# Side-chain recognition of an HxlR-type helix-turn-helix domain

The target was a bacterial protein containing an HxlR-type helix-turn-helix domain, a fold associated with DNA binding.

Target sequence: MKDFFFVCPVETTLNLIGNKWKFLIIRDLLQGTKRFGELKKSIGASKNQSISQNVLTQNLRELEEAKLITRKVYAEVPPRVEYSLTPLGFTLQSVLTSLESWGRSYQNL

The site combined a helical surface, spanning Phe36 to Lys41 and Gln53 to Arg61, with neighboring strands and loops that carried Arg35, Arg71, Val73 and Val77 to Val81. The binder was a 92-residue miniprotein that approached the site with its first and third helices.

Starting binder: SLEELFYFAKEMLDEGRKFSAILDAADEYMKERKEEGASEEELEEDEDALFDMLAYLNELRLERKKAKGGGGSKKEEEEEEEEEEERRRRRQ

Predicted complex (target, then binder):
Amino acid sequence: MKDFFFVCPVETTLNLIGNKWKFLIIRDLLQGTKRFGELKKSIGASKNQSISQNVLTQNLRELEEAKLITRKVYAEVPPRVEYSLTPLGFTLQSVLTSLESWGRSYQNL
Amino acid sequence: SLEELFYFAKEMLDEGRKFSAILDAADEYMKERKEEGASEEELEEDEDALFDMLAYLNELRLERKKAKGGGGSKKEEEEEEEEEEERRRRRQ
Repeated sequence: MKDFFFVCPVETTLNLIGNKWKFLIIRDLLQGTKRFGELKKSIGASKNQSISQNVLTQNLRELEEAKLITRKVYAEVPPRVEYSLTPLGFTLQSVLTSLESWGRSYQNL
Repeated sequence: SLEELFYFAKEMLDEGRKFSAILDAADEYMKERKEEGASEEELEEDEDALFDMLAYLNELRLERKKAKGGGGSKKEEEEEEEEEEERRRRRQ
């Protein structure tokens, strides 16, 4: 069973949250439950554009599959959709802080 | 209305239309709201509701593909991947 021997812990983390969209989503959800549109607006993308609908949806789906966030759909027309961090998702706060600290130091070189 | 757009978009999804067509319908709705003179606040509220609607419909689409075991939607997904690969090859 070679597959369960090959994933190093750093690689596990990178496979789960290793792009900037996921870090930005987690950072924003640390502030509380957010609607899809709130996340789309607050994340802000490169240049003058927010993250696209499909890119945000895919990243949220991956975070949900990883059990880092939960999705709640309210029966309205049109439906309202909210996202929140799970307890596991909240534990990523220290990881985010470390990455920000290192990145900020690098930017000051 | 946004309620009418939702039922229209859901019908497009139920008929198996590509999600891009639903995105186009949503863009057209926002364009019409601007032309109607909706206030900045009204446009923001419309946009928030629209994003939630699209997130819901997109997830419903993905859930339906998963529930079918990928059989019904697999052909469309493969065709989209083939088209994307051809575009990439032509850009090199």

Structures and binding outcomes alike were predictions from modeled interfaces, not measurements. Each step mutated the baseline, meaning the best design up to that point.

## Helix 1 and the target's Val77–Pro79 loop

The first step was Leu2Ile, and predicted affinity was retained from the baseline. Leucine had rested against target Pro78, and isoleucine did the same. The two isomers differ in where they branch, a distinction that this nonpolar contact apparently ignored.

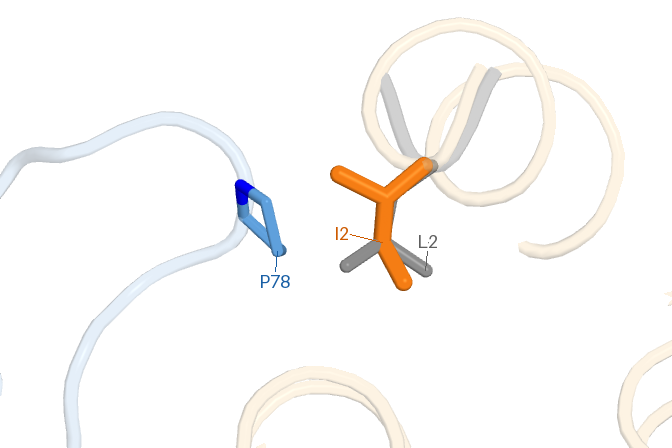
Leu2Ile beside target Pro78, with the old side chain in gray, the new one in orange and the target's residues in blue. Dashes in these pictures mark polar contacts in a single prediction; the text counts only contacts that most of the models share.

The Phe6Lys variant was compared with the baseline, and its predicted binding was judged far worse. The phenyl ring had covered target Val77, Pro78 and Pro79, whereas the lysine variant could not be placed reliably on the target. A flexible, charged chain was probably a poor substitute for a broad ring on this hydrophobic loop.

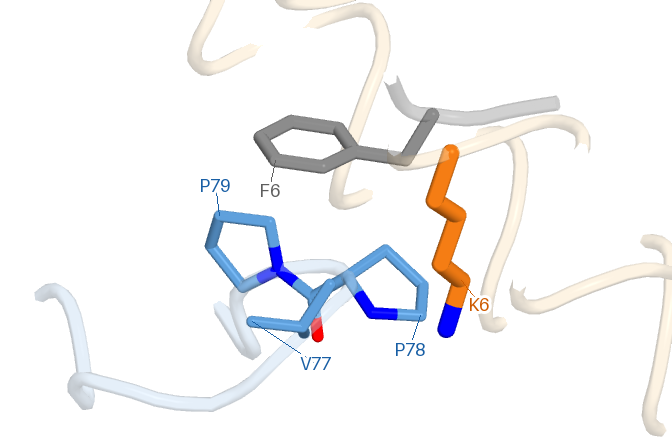
Phe6Lys laid onto the earlier design's pose, with target Val77, Pro78 and Pro79.

Phe6Tyr, put simply, was predicted to leave the binder holding on much as before. Tyrosine covered the same loop residues as phenylalanine. Aromatic faces stack well against proline rings, and the two substitutions together suggested that the ring mattered while an added hydroxyl did not.

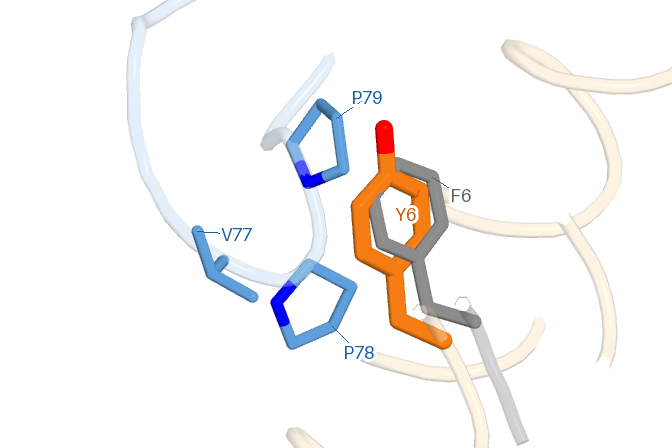
Phe6Tyr with target Val77, Pro78 and Pro79.

## Along helix 3

Under Glu44Met, the modeled interface became neither stronger nor weaker. Glutamate had formed a salt bridge with target Lys41, which methionine merely grazed. Binder Glu47 and Asp48 also paired with that lysine in the baseline, so this bridge may have been redundant.

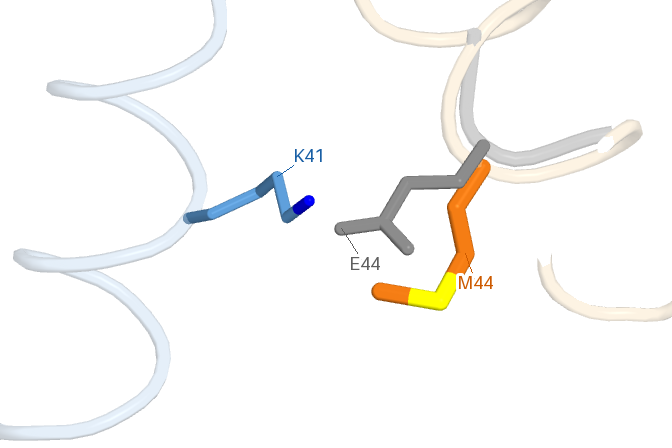
Glu44Met with target Lys41.

With Glu59Ile, computed affinity stayed level with the baseline. Isoleucine kept the contact with target Arg71 and removed a negative charge that had lain close to target Glu64. Elsewhere, binder Glu84 gained a hydrogen bond to target Asn54. Neither change brought a net benefit, and the baseline kept its glutamate.

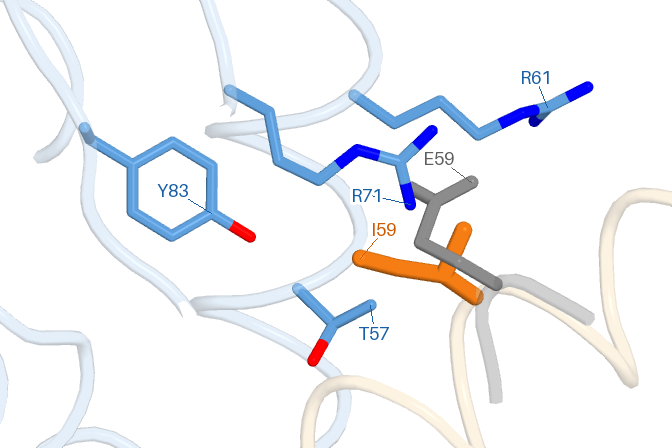
Glu59Ile with target Thr57, Arg61, Arg71 and Tyr83.

The next variant combined Tyr7Glu, Phe51Met, Leu54Val and Asn58Tyr, and its predicted binding was judged equivalent. Glu7 gave up the tyrosine's contact with target Val77. Met51 kept Gly37 but no longer reached Phe36 or Lys40, while Val54 still met Gln53. Tyr58 preserved the contact with Thr57 and also lay against target Asn54, forming a hydrogen bond to it. Gains and losses may have canceled, but they could not be separated.

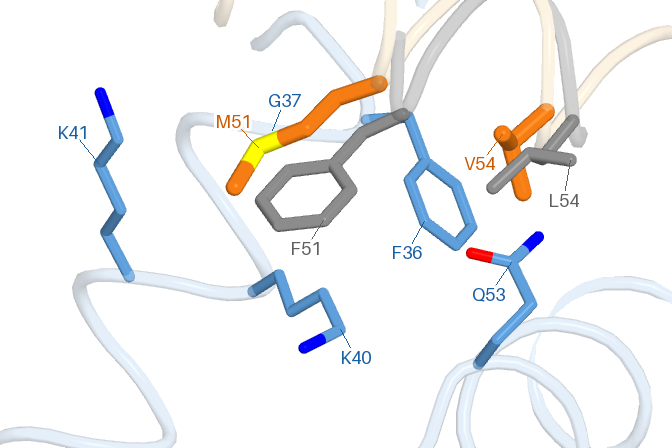
Phe51Met and Leu54Val with target Phe36, Gly37, Lys40, Lys41 and Gln53.

Together, Tyr7Pro, Glu47Lys, Asp52Glu and Tyr56Phe made the binder hold far less tightly in the prediction, leaving no dependable model of the complex. The original residues had engaged target Val77, Lys41, Arg35 with Arg80, and Val73 with Pro79, respectively. Proline could have disrupted helix 1, Lys47 could have repelled Lys41, and the longer Glu52 could have misplaced its carboxylate. No single mutation could be blamed.

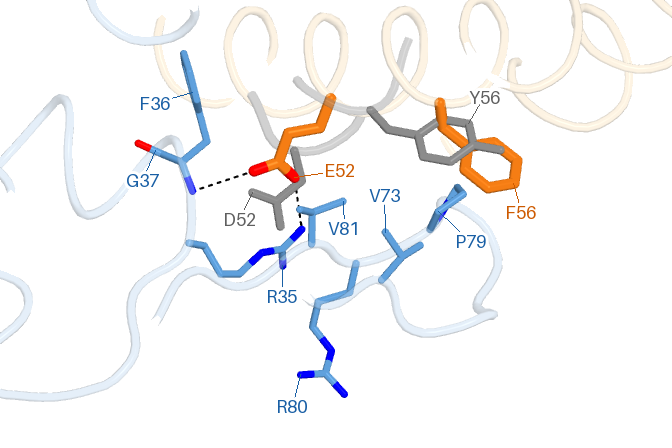
Asp52Glu and Tyr56Phe with target Arg35, Phe36, Gly37, Val73 and Pro79 to Val81.

## Target Arg61 and the surface around Gly37

Under Lys66Glu, the modeled interface became stronger. Lysine had held a positive charge near target Arg61, and glutamate formed a salt bridge with it instead. Binder Glu59 also came against Arg61 and left the vicinity of Glu64, Asp52 added close contact with Arg35, and Asn58 lost touch with Thr57. Turning repulsion into attraction was the likeliest source of the gain, and this variant became the baseline.

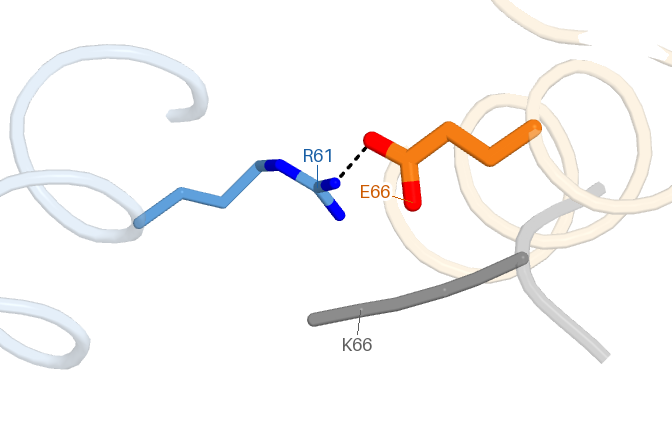
Lys66Glu with target Arg61.

After Phe51Asp, predicted affinity was essentially unchanged. In this baseline the ring lay across target Gly37, Lys40 and Lys41, and aspartate reached only Gly37. Binder Asn58 gained a hydrogen bond to Gln53, while Glu47 lost its bridge to Lys41. A negative charge near the lysines may have offset the reduced contact. The mutation was not adopted at this step.

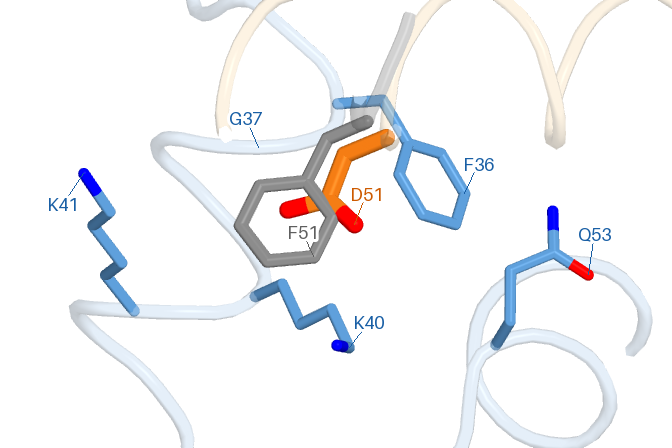
Phe51Asp with target Phe36, Gly37, Lys40, Lys41 and Gln53.

When Asp48Ile was set against the baseline, its predicted binding was judged far better. Aspartate had offered a salt bridge to target Lys41, whereas isoleucine nestled against Arg35, Gly37, Glu38 and Lys41. Glycine leaves a helix surface open, and long charged side chains have nonpolar stems, so this polar-looking patch probably suited a branched hydrocarbon.

Nearby, binder Glu44 settled against Lys41 and Asp52 gained a hydrogen bond to the Gly37 backbone. A backbone hydrogen bond with Gln53 passed from binder Leu54 to Phe51. Ile48 was carried forward.

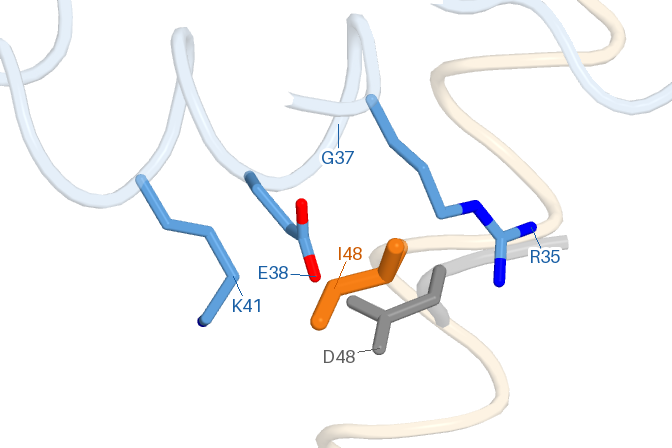
Asp48Ile with target Arg35, Gly37, Glu38 and Lys41.

In plain terms, Asp52Gly was predicted to loosen the binder's grip greatly. Aspartate had lain against target Arg35, Arg80 and Val81, forming a salt bridge with Arg35 and hydrogen bonds to the backbone of Phe36, Gly37 and Val81. Glycine only skimmed this pocket. Binder Ile48 also lost Arg35 and Lys41, and Leu54 lost Gln53. A carboxylate is well suited to the free backbone NH groups at the start of a helix, and here it seemed to anchor its neighbors too.

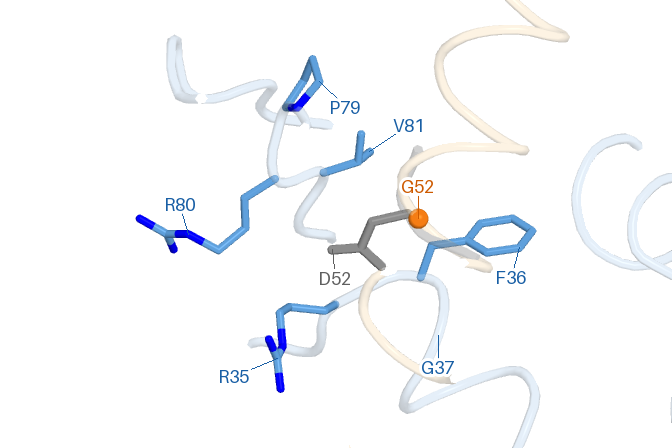
Asp52Gly with target Arg35, Phe36, Gly37 and Pro79 to Val81.

## From target Asn54 to Val77, and the surrounding binder

Under Leu23Lys, Phe51Asp, Glu78Leu and Glu82Ser together, the modeled interface became stronger. Binder positions 23 and 78 had made no lasting contact with the target. Now Lys23 in helix 2 brushed target Asn54, and Leu78 in helix 4 rested against it. Position 82 stayed out of contact. Asp51 kept Gly37 and Lys40 but gave up Phe36, Lys41 and the backbone hydrogen bond with Gln53, while Ile48 lost Lys41.

The new contacts with Asn54 may have helped. Phe51Asp alone had been neutral on an earlier baseline, however, and the others were never tested singly, so the credit belonged to the set. All four entered the baseline.

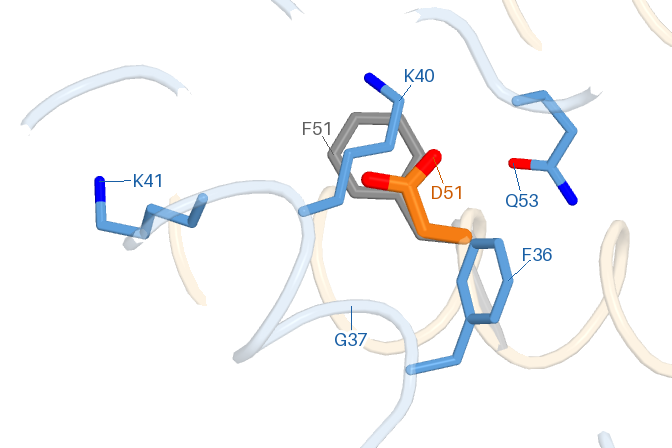
Phe51Asp, made within the combined variant, with target Phe36, Gly37, Lys40, Lys41 and Gln53.

Glu3Arg left predicted affinity where the baseline had it. Both side chains leaned on target Val77, and a new contact between binder Arg89 and target Ser52 brought no evident advantage. Tolerance of the charge reversal suggested that position 3 met the valine through its hydrocarbon stem.

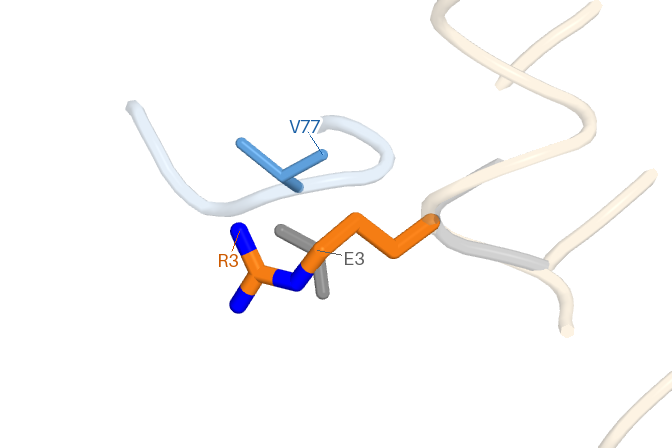
Glu3Arg with target Val77.

The Asp27Glu variant was weighed against the baseline, and its computed binding was judged equivalent. Neither residue at this helix 2 position made a persistent contact with the target. The mutation kept the charge and added a methylene group away from the interface.

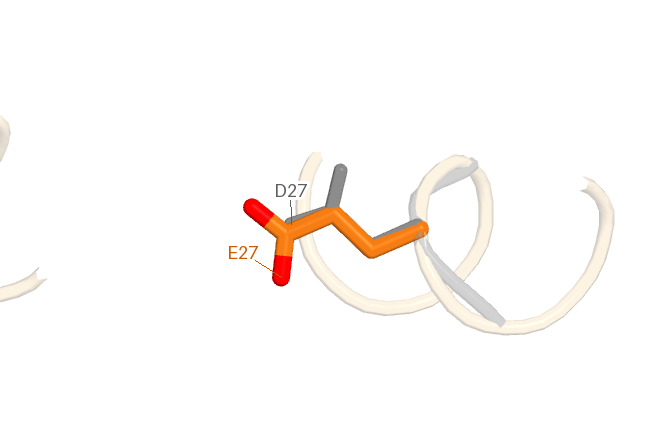
Asp27Glu, with no target residue close enough to be drawn.

The combination of Glu3Ala, Ala49Ser, Asp52Leu and Leu54His was expected to make the binder hold far less tightly, and its position on the target became uncertain. In the baseline, Glu3 had met target Val77, Ala49 had grazed Arg35 and Pro78, and Leu54 had made a backbone hydrogen bond with Gln53. Leucine could not reproduce the salt bridge or side-chain hydrogen bonds of Asp52. The earlier glycine result made that loss a strong suspect, although the other mutations may have contributed.

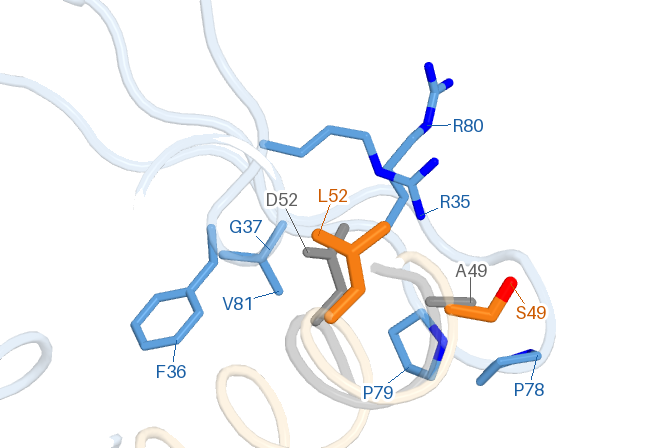
Asp52Leu and Ala49Ser laid onto the earlier design's pose, with target Arg35, Phe36, Gly37 and Pro78 to Val81.

Under Ser73Thr, the modeled interface kept about the same strength. This binder loop position stayed clear of the target with either residue. Binder Glu85 gained a contact with target Ser52 and a hydrogen bond to the Gln53 backbone, but these did not translate into an improvement.

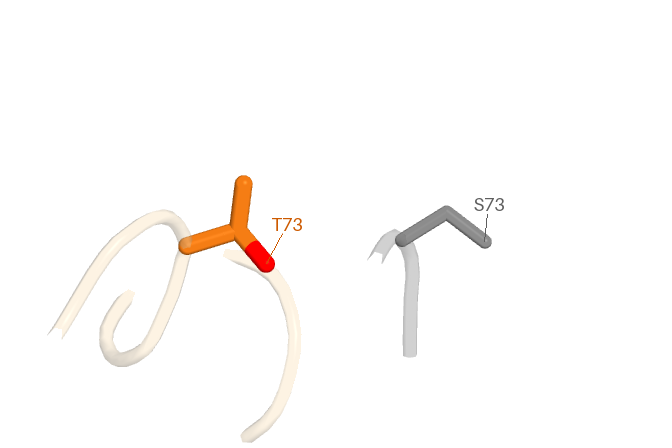
Ser73Thr with the old binder laid onto the new pose and no target residue near enough to be drawn.

For Ala49Asp, predicted affinity again matched the baseline. Alanine had made glancing contact with target Arg35 and Pro78, and aspartate formed a salt bridge with Arg35. Meanwhile, binder Arg89 gained a hydrogen bond to target Ser50 but approached the like charge of Lys40. Because Arg35 already had a partner in Asp52, another carboxylate may have had little to add.

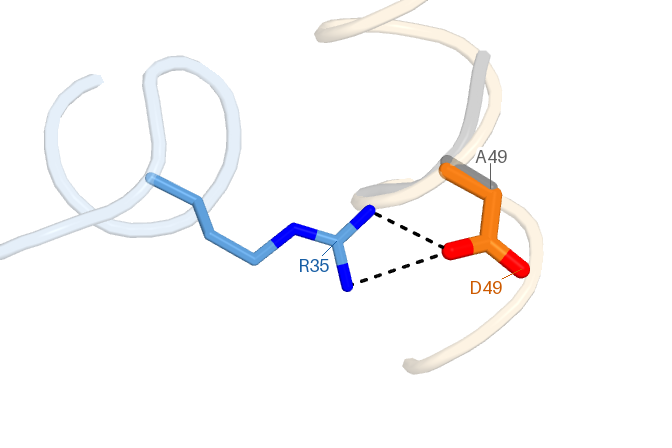
Ala49Asp with target Arg35.

The variant with Arg61Tyr in the binder was compared with the baseline, and its predicted binding was judged worse. Neither residue at this helix 3 position engaged the target consistently, although binder Asp51 lost its contact with Gly37. The contacts did not clearly explain the decline, and an indirect effect on the helix was only a possibility.

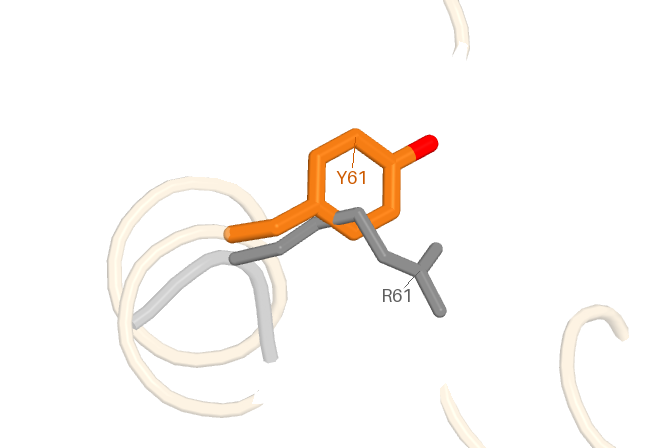
Binder mutation Arg61Tyr, with no target residue close enough to be drawn.

## The assembled interface

The best design carried Leu23Lys, Asp48Ile, Phe51Asp, Lys66Glu, Glu78Leu and Glu82Ser. Its interface was modeled with confidence, and its predicted binding was far better than that of the starting binder.

Final binder: SLEELFYFAKEMLDEGRKFSAIKDAADEYMKERKEEGASEEELEEDEIALDDMLAYLNELRLERKEAKGGGGSKKEELEEESEEEERRRRRQ

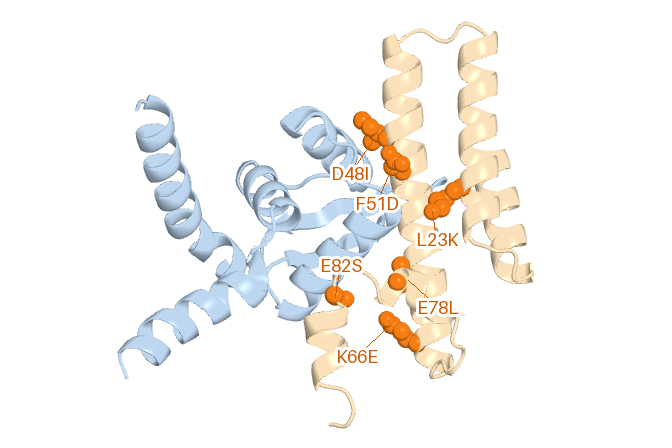
The whole final complex, with the target in pale blue, the binder in pale orange and the side chains that differ from the start as orange spheres.

## What the target favored

The predictions favored a short carboxylate at binder position 52, paired with target Arg35 and bonded to the surrounding backbone. Beside it, they favored a branched hydrophobic residue at 48, covering Gly37 and its neighbors. Position 6 called for an aromatic ring, phenylalanine or tyrosine, over the Val77–Pro79 loop, and position 66 for an acid facing target Arg61. Binder Met53, Ala55, Tyr56 and Leu62 supplied further nonpolar contact, though none was varied alone. Lys23 and Leu78 near target Asn54 were supported only as part of a group.

Binder positions 2, 3, 44, 49, 51 and 59 tolerated the single substitutions tried, and a salt bridge did not in itself guarantee a gain. The predictions argued against lysine at 6, a positive charge opposite target Arg61 and tyrosine at binder position 61. They argued strongly for leaving Asp52 in place, since every variant that replaced it, alone or with other mutations, was predicted to bind far worse.